Scientist: The target is a transcriptional repressor from Sphingobacterium, possibly just one domain of it: MKKNEADPKQKSIGEASQEALTSQVYEKLINHNFIVNKQRKIVIEGLISQEERTTAEQLWLKIYKTKKISITTVYNTLNILCRNGIAYKFYDEINQAFYMIDQTFFL

The starting design is a 75-residue minibinder: MELTKKEIAKRAYKIAKERGMSPEEFVELLKKRLKENGKLSEQLARLINRIGRAMVEEGLSLEEVGEMFEDFLAD

Where do they meet?

Colleague: On a largely helical surface of the target. Every structure and every effect on binding I describe is computed, not measured. Binder helices 3 and 4 set L47, I51, M55, M68 and F72 against a hydrophobic patch made of target W60, L61, Y64, I71 and Y75. Around it, binder A54 rests on target E57, and binder E58 on target L61. Binder R50 forms a salt bridge with target E57, binder E67 and D71 pair with target K68, and binder R53 and D71 hydrogen-bond to target Q96 and Y64, respectively. Each trial is compared with the baseline, the best design so far.

Scientist: What does R50→W + L60→F + E67→D do to the binder?

Colleague: Predicted affinity decreases. The variant cannot be placed reliably, so its contacts are unknown. Tryptophan cannot replace the salt bridge to target E57, and the shorter aspartate may struggle to reach target K68.

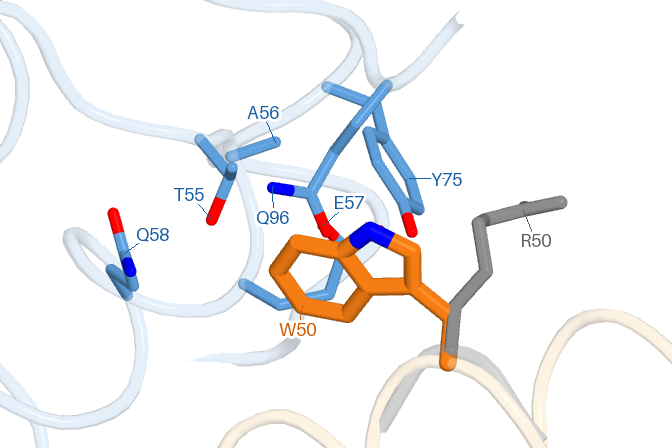
R50→W overlaid on the earlier pose near target E57 and Y75, with the old side chain gray, the new one orange and target residues blue. These views use one predicted model apiece and draw its polar contacts as dashes; a bond that most other predictions lack is treated as absent in the text.

Scientist: And A54→V + E57→S + E58→I?

Colleague: It comes out far behind in the prediction, with no dependable pose. Binder A54 sits directly against target E57, where valine may be too bulky. Valine and isoleucine also branch close to the backbone, which could strain helix 3.

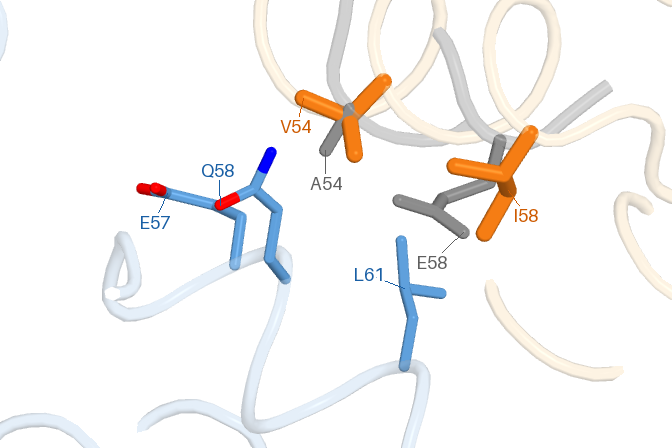
A54→V and E58→I beside target E57, Q58 and L61.

Scientist: How about R50→Q + E57→L + E58→Y?

Colleague: That underperforms in silico, and its placement is uncertain. Glutamine gives up the charge pairing with target E57, while tyrosine adds a large ring where binder E58 meets target L61. Either could contribute.

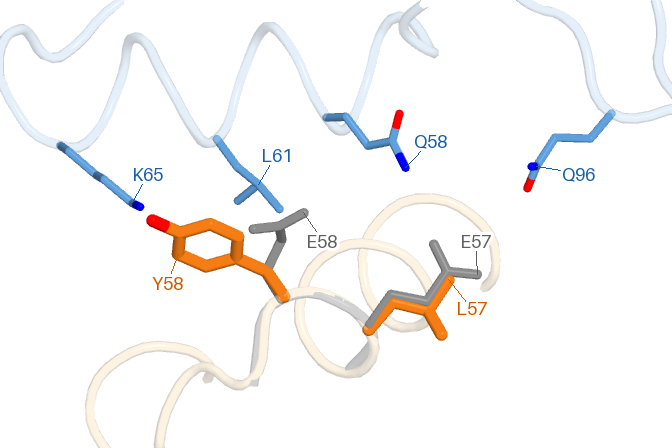
E58→Y and E57→L superimposed on the earlier pose, near target Q58, L61 and K65.

Scientist: What happens with R50→N + A54→W + M55→E?

Colleague: It is predicted to be very damaging. No clear pose emerges, but the old contacts suggest why: the salt bridge to target E57 goes, tryptophan may crowd that same residue, and a charge replaces the methionine covering hydrophobic target W60 and L61.

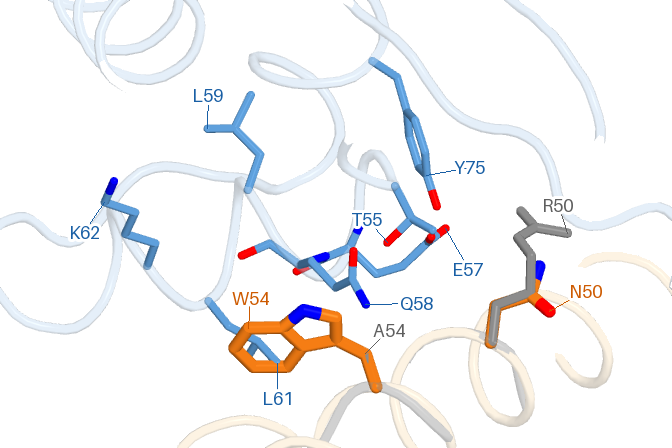
A54→W and R50→N laid onto the earlier pose, by target E57, Q58 and L61.

Scientist: And R50→Y + I51→G + A54→P?

Colleague: Predicted affinity decreases sharply, and the binding geometry is unresolved. Glycine removes the side chain lying on target W60 and I71, and both glycine and proline tend to destabilize helices, so helix 3 itself may suffer.

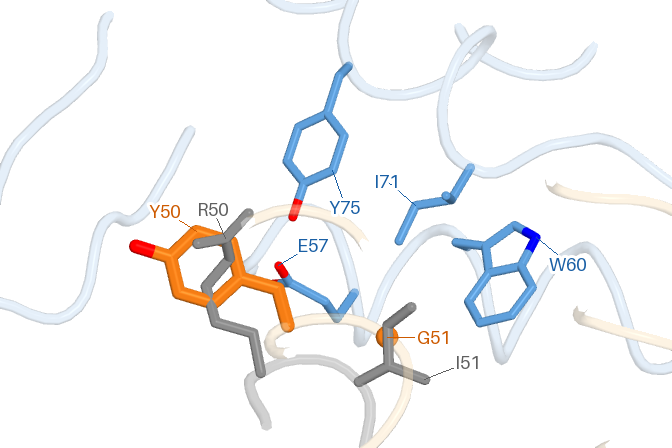
R50→Y and I51→G with target E57, W60, I71 and Y75.

Scientist: What about E57→Q + L60→Y + M68→V?

Colleague: It outperforms the start in silico and becomes the baseline. Binder Q57 hydrogen-bonds to target Q58, which the glutamate only grazed. In the binder's loop, Y60 rests against target L61, which leucine hardly reached. Binder V68 keeps target W60 and L61 but gives up Y64, and binder M55 loses target W60. The new contacts plausibly outweigh those losses, though no substitution is tested alone.

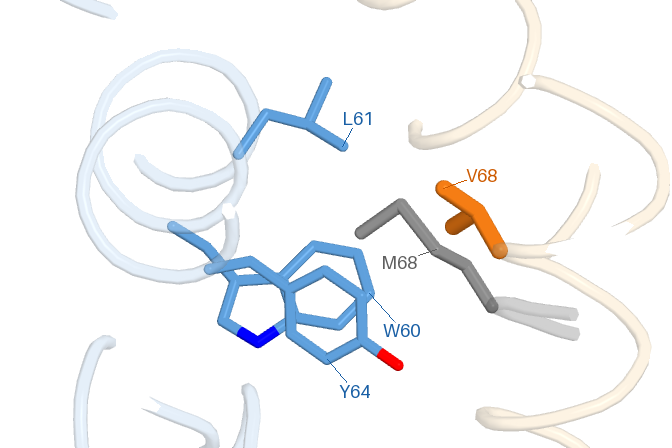
M68→V beside target W60, L61 and Y64.

Scientist: From there, what does L47→R + V65→T + E70→A do?

Colleague: It is expected to reduce affinity. Binder L47 covers target I71 and Y75, whereas arginine keeps only Y75, although binder Y60 gains a hydrogen bond to the backbone of target L61. Binder positions 65 and 70 make no lasting target contact before or after, so the cost could also lie within helix 4.

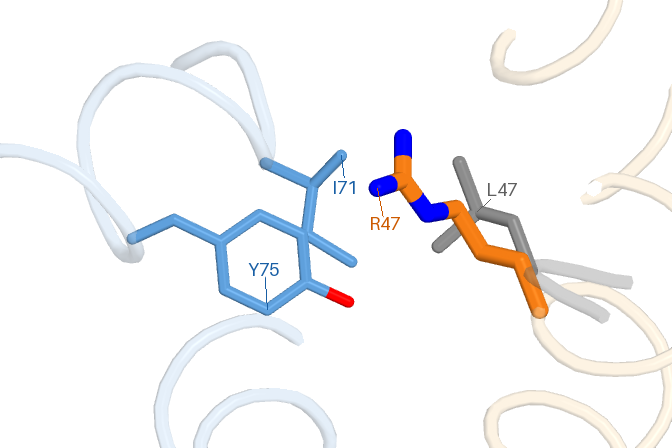
L47→R next to target I71 and Y75.

Scientist: And R50→Q + A54→R + Q57→N?

Colleague: That underperforms badly in silico. The binder shifts: its Q50 hydrogen-bonds to target T55 and its R54 lies on target L61, both leaving target E57. Binder N57 loses the bond to target Q58, and binder I51 comes off target W60 and I71. The new contacts apparently cannot repay that lost hydrophobic packing.

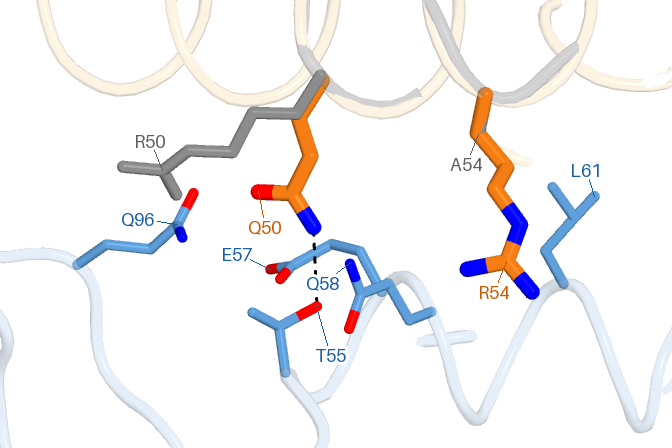
R50→Q and A54→R near target T55, E57 and L61, with the old binder overlaid on the new pose.

Scientist: How does A54→W + M55→F + D71→F fare?

Colleague: It comes out far behind in the prediction, without a trustworthy pose. Phenylalanine cannot reproduce binder D71's hydrogen bond to target Y64 or its salt bridge to target K68, and the other two rings may overfill the space by target E57 and L61.

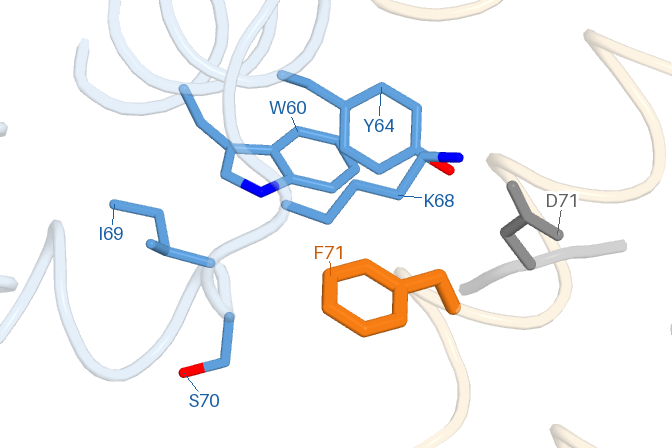
D71→F with target W60, Y64 and K68.

Scientist: What of R50→W + I51→V + R53→Y?

Colleague: A large decrease in affinity is predicted, and the variant's position is unclear. Valine shortens the side chain on target W60 and I71. Aromatic rings also replace two arginines, near target E57 and Q96, perhaps a poor match for that polar edge.

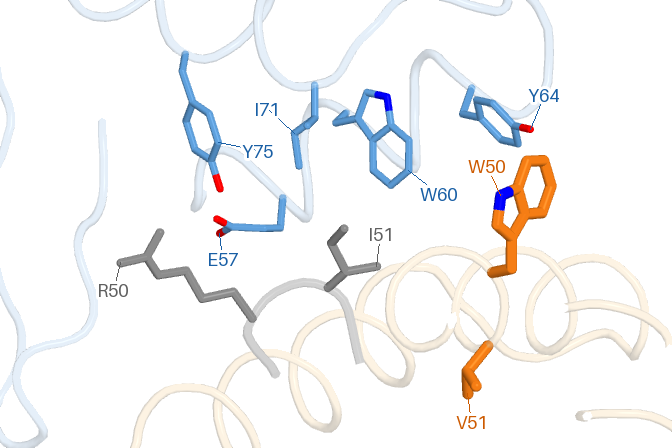
I51→V and R50→W placed on the earlier pose, near target E57, W60 and I71.

Scientist: And L47→R + G52→A + M55→A?

Colleague: Predicted affinity increases greatly, making this the baseline. The substituted residues themselves touch little: binder R47 only brushes target Y75, binder A55 gives up most of the contact with target L61, and binder A52, like the glycine, has no steady partner. The gains are elsewhere, with binder A54 meeting target Q58, binder E58 meeting target K62, and binder Y60 bonding to the backbone of target L61. Alanine may steady helix 3 at 52 and let it settle closer at 55. Since L47→R also appears in a losing trial, the alanines are the likelier cause, though neither is isolated.

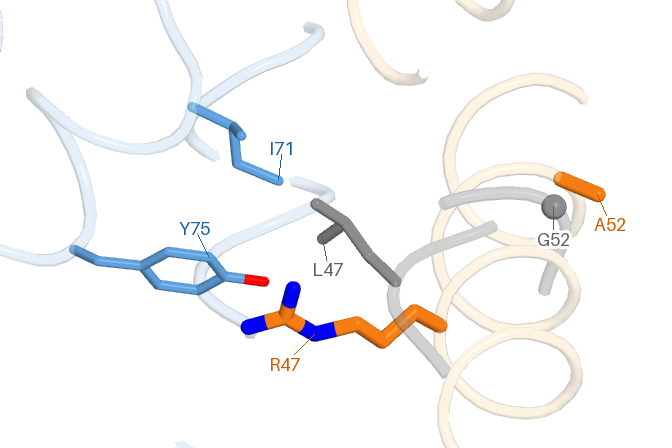
L47→R and G52→A with target I71 and Y75.

Scientist: What does A54→N + E64→L + E67→Q do?

Colleague: It is expected to reduce affinity substantially. Binder L64 gains packing on target Y64, and binder Q67 bonds to target Y64 and K68. However, binder N54 loses alanine's close fit on target E57 and Q58, binder I51 leaves target I71, and hydrogen bonds to target Q96 and Q58 disappear. The seating of helix 3 seems to matter more than additions on helix 4.

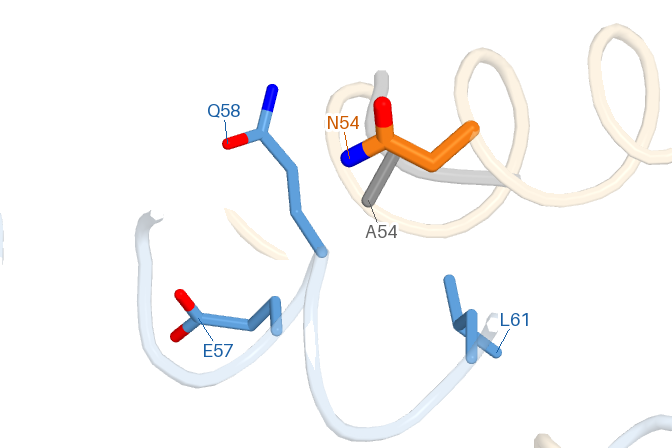
A54→N beside target E57, Q58 and L61.

Scientist: How about E42→K + Q57→E + E58→Q?

Colleague: It is predicted to be tolerated, with essentially no change, so the baseline stays. Binder position 42 remains off the interface, and 57 only skims target Q58 either way. The binder's new Q58 trades glutamate's contacts for packing on target L61 and hydrogen bonds to target K65 and the backbone of target Q58 and K62. Binder A54 loses target E57, so gains and losses may cancel.

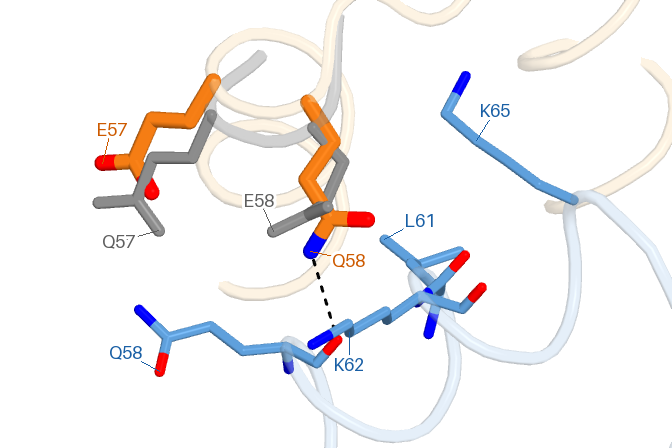
E58→Q and Q57→E among target Q58, L61, K62 and K65.

Scientist: And E58→N + E67→N + F72→L?

Colleague: It underperforms by a wide margin in silico. Binder N58 loses the hold on target Q58 and K62, and binder L72 scarcely reaches target I71, where phenylalanine packed. Both may be too short. Binder N67 gains a backbone hydrogen bond to target Y64 and binder D71 a salt bridge to target K68, evidently without compensating.

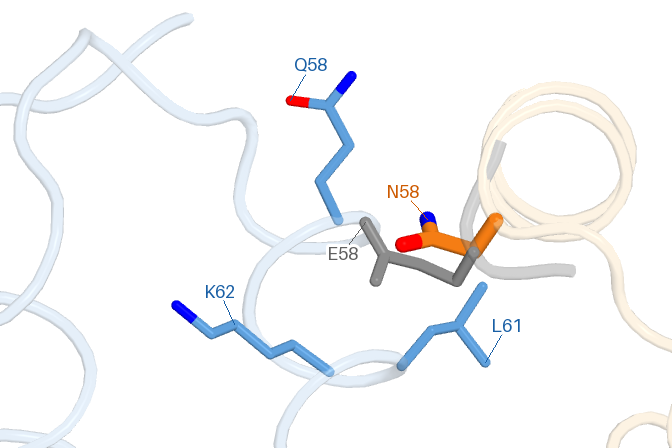
E58→N near target Q58, L61 and K62.

Scientist: What happens with R53→L + A55→R + Y60→F?

Colleague: The set is predicted to be severely damaging, and no reliable pose results. In the baseline, binder Y60 bonds to the backbone of target L61 and K65, probably helped by the hydroxyl that phenylalanine lacks. Leucine cannot keep binder R53's bond to target Q96, and arginine returns bulk beside target L61.

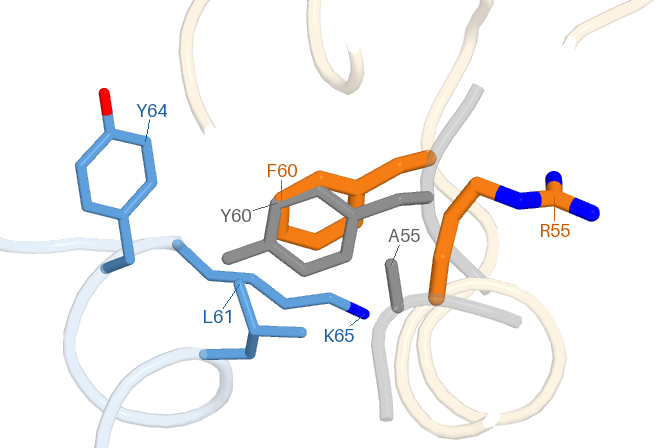
Y60→F and A55→R with target L61, Y64 and K65.

Scientist: And I51→H + E58→Q + E67→K?

Colleague: Predicted affinity drops steeply, leaving the new contacts uncertain. E58→Q is tolerated in another combination, so suspicion falls on polar histidine against target W60 and I71, or on lysine near the like-charged target K68.

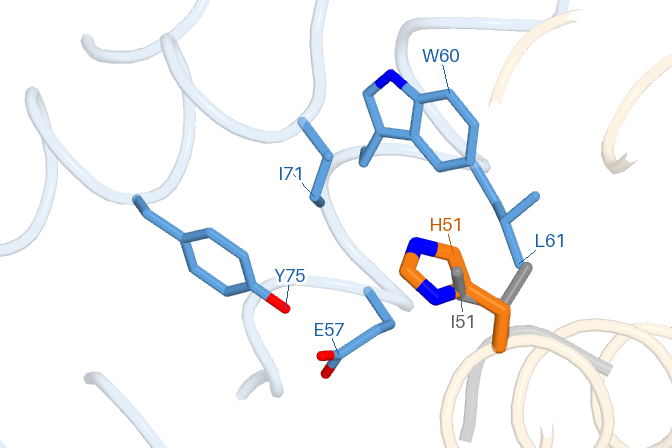
I51→H beside target W60, L61 and I71.

Scientist: How does R47→Q + I51→V + G59→I fare?

Colleague: It comes out about level in the prediction and is not carried forward. Binder V51 keeps target W60 but loses I71, binder Q47 brushes target Y75 as arginine did, and loop position 59 still has no steady target contact. This suggests that the earlier loss involving I51→V owes more to replacing binder R50 and R53.

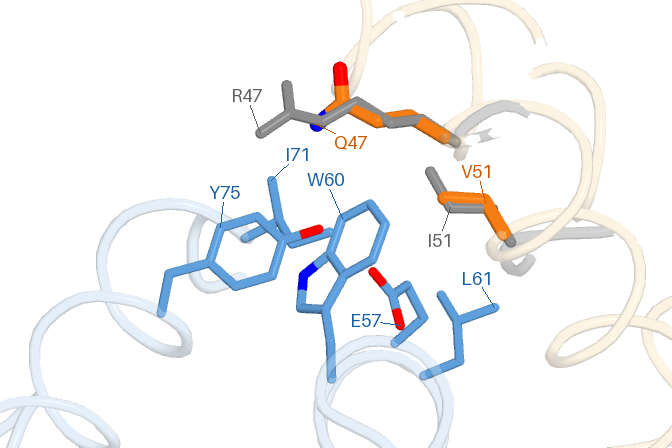
I51→V and R47→Q near target W60, I71 and Y75.

Scientist: What about R47→L + E58→P + E64→D?

Colleague: It is expected to reduce affinity greatly. Proline loses binder E58's contacts with target Q58 and K62 and may distort the end of helix 3. Binder L47 only grazes target I71 and Y75, and binder D64 has no stable partner. A salt bridge gained between binder D71 and target K68 does not rescue it.

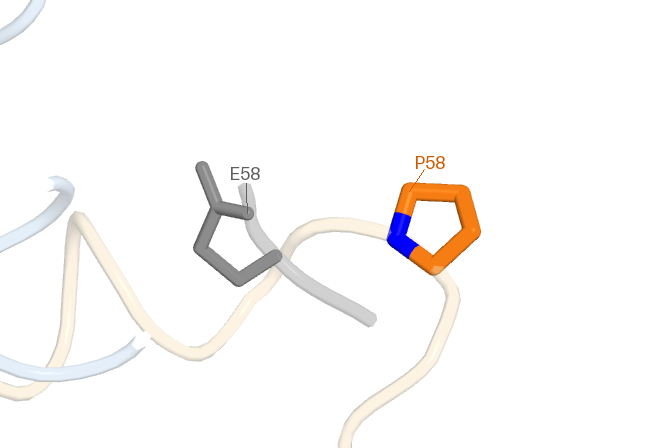
E58→P, with the old binder superimposed on the new pose.

Scientist: Which design is best overall?

Colleague: The one carrying E57→Q + L60→Y + M68→V and L47→R + G52→A + M55→A. It comes out far ahead of the start in the prediction, with a confidently modelled interface. Its sequence is: MELTKKEIAKRAYKIAKERGMSPEEFVELLKKRLKENGKLSEQLARRINRIARAAVQEGYSLEEVGEVFEDFLAD

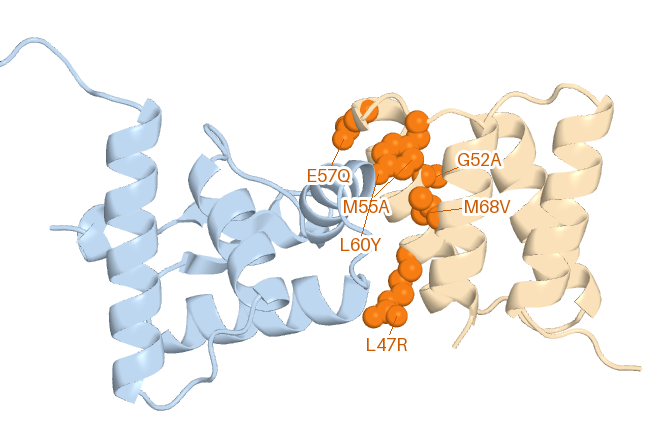
The whole final complex, with the target pale blue, the binder pale orange and side chains that differ from the start as orange spheres.

Scientist: So what does this target want from a binder?

Colleague: The predictions favor a closely fitted hydrophobic center with a polar rim, although the substitutions come in groups, so each position's preference is an inference. In the center, binder I51, V68 and F72 together cover target W60, L61, Y64 and I71, and valine can be tolerated at 51. A tyrosine at binder 60 both packs against target L61, Y64 and K65 and hydrogen-bonds to the target backbone.

At the rim, they favor binder R50 paired with target E57, binder R53 bonded to target Q96, and binder D71 bonded to target Y64. Binder position 58 suits a long polar side chain, glutamate or glutamine, that reaches target Q58 and K62.

Helix 3 fares best with alanine at 52, 54 and 55, and every trial that replaces A54 falls far behind. The predictions argue against bulk at 54, large or charged replacements at 55, aromatic residues at 50, a polar residue at 51, and introducing glycine or proline into this helix. Extra contacts to target K68 do not appear to make up for unseating helix 3.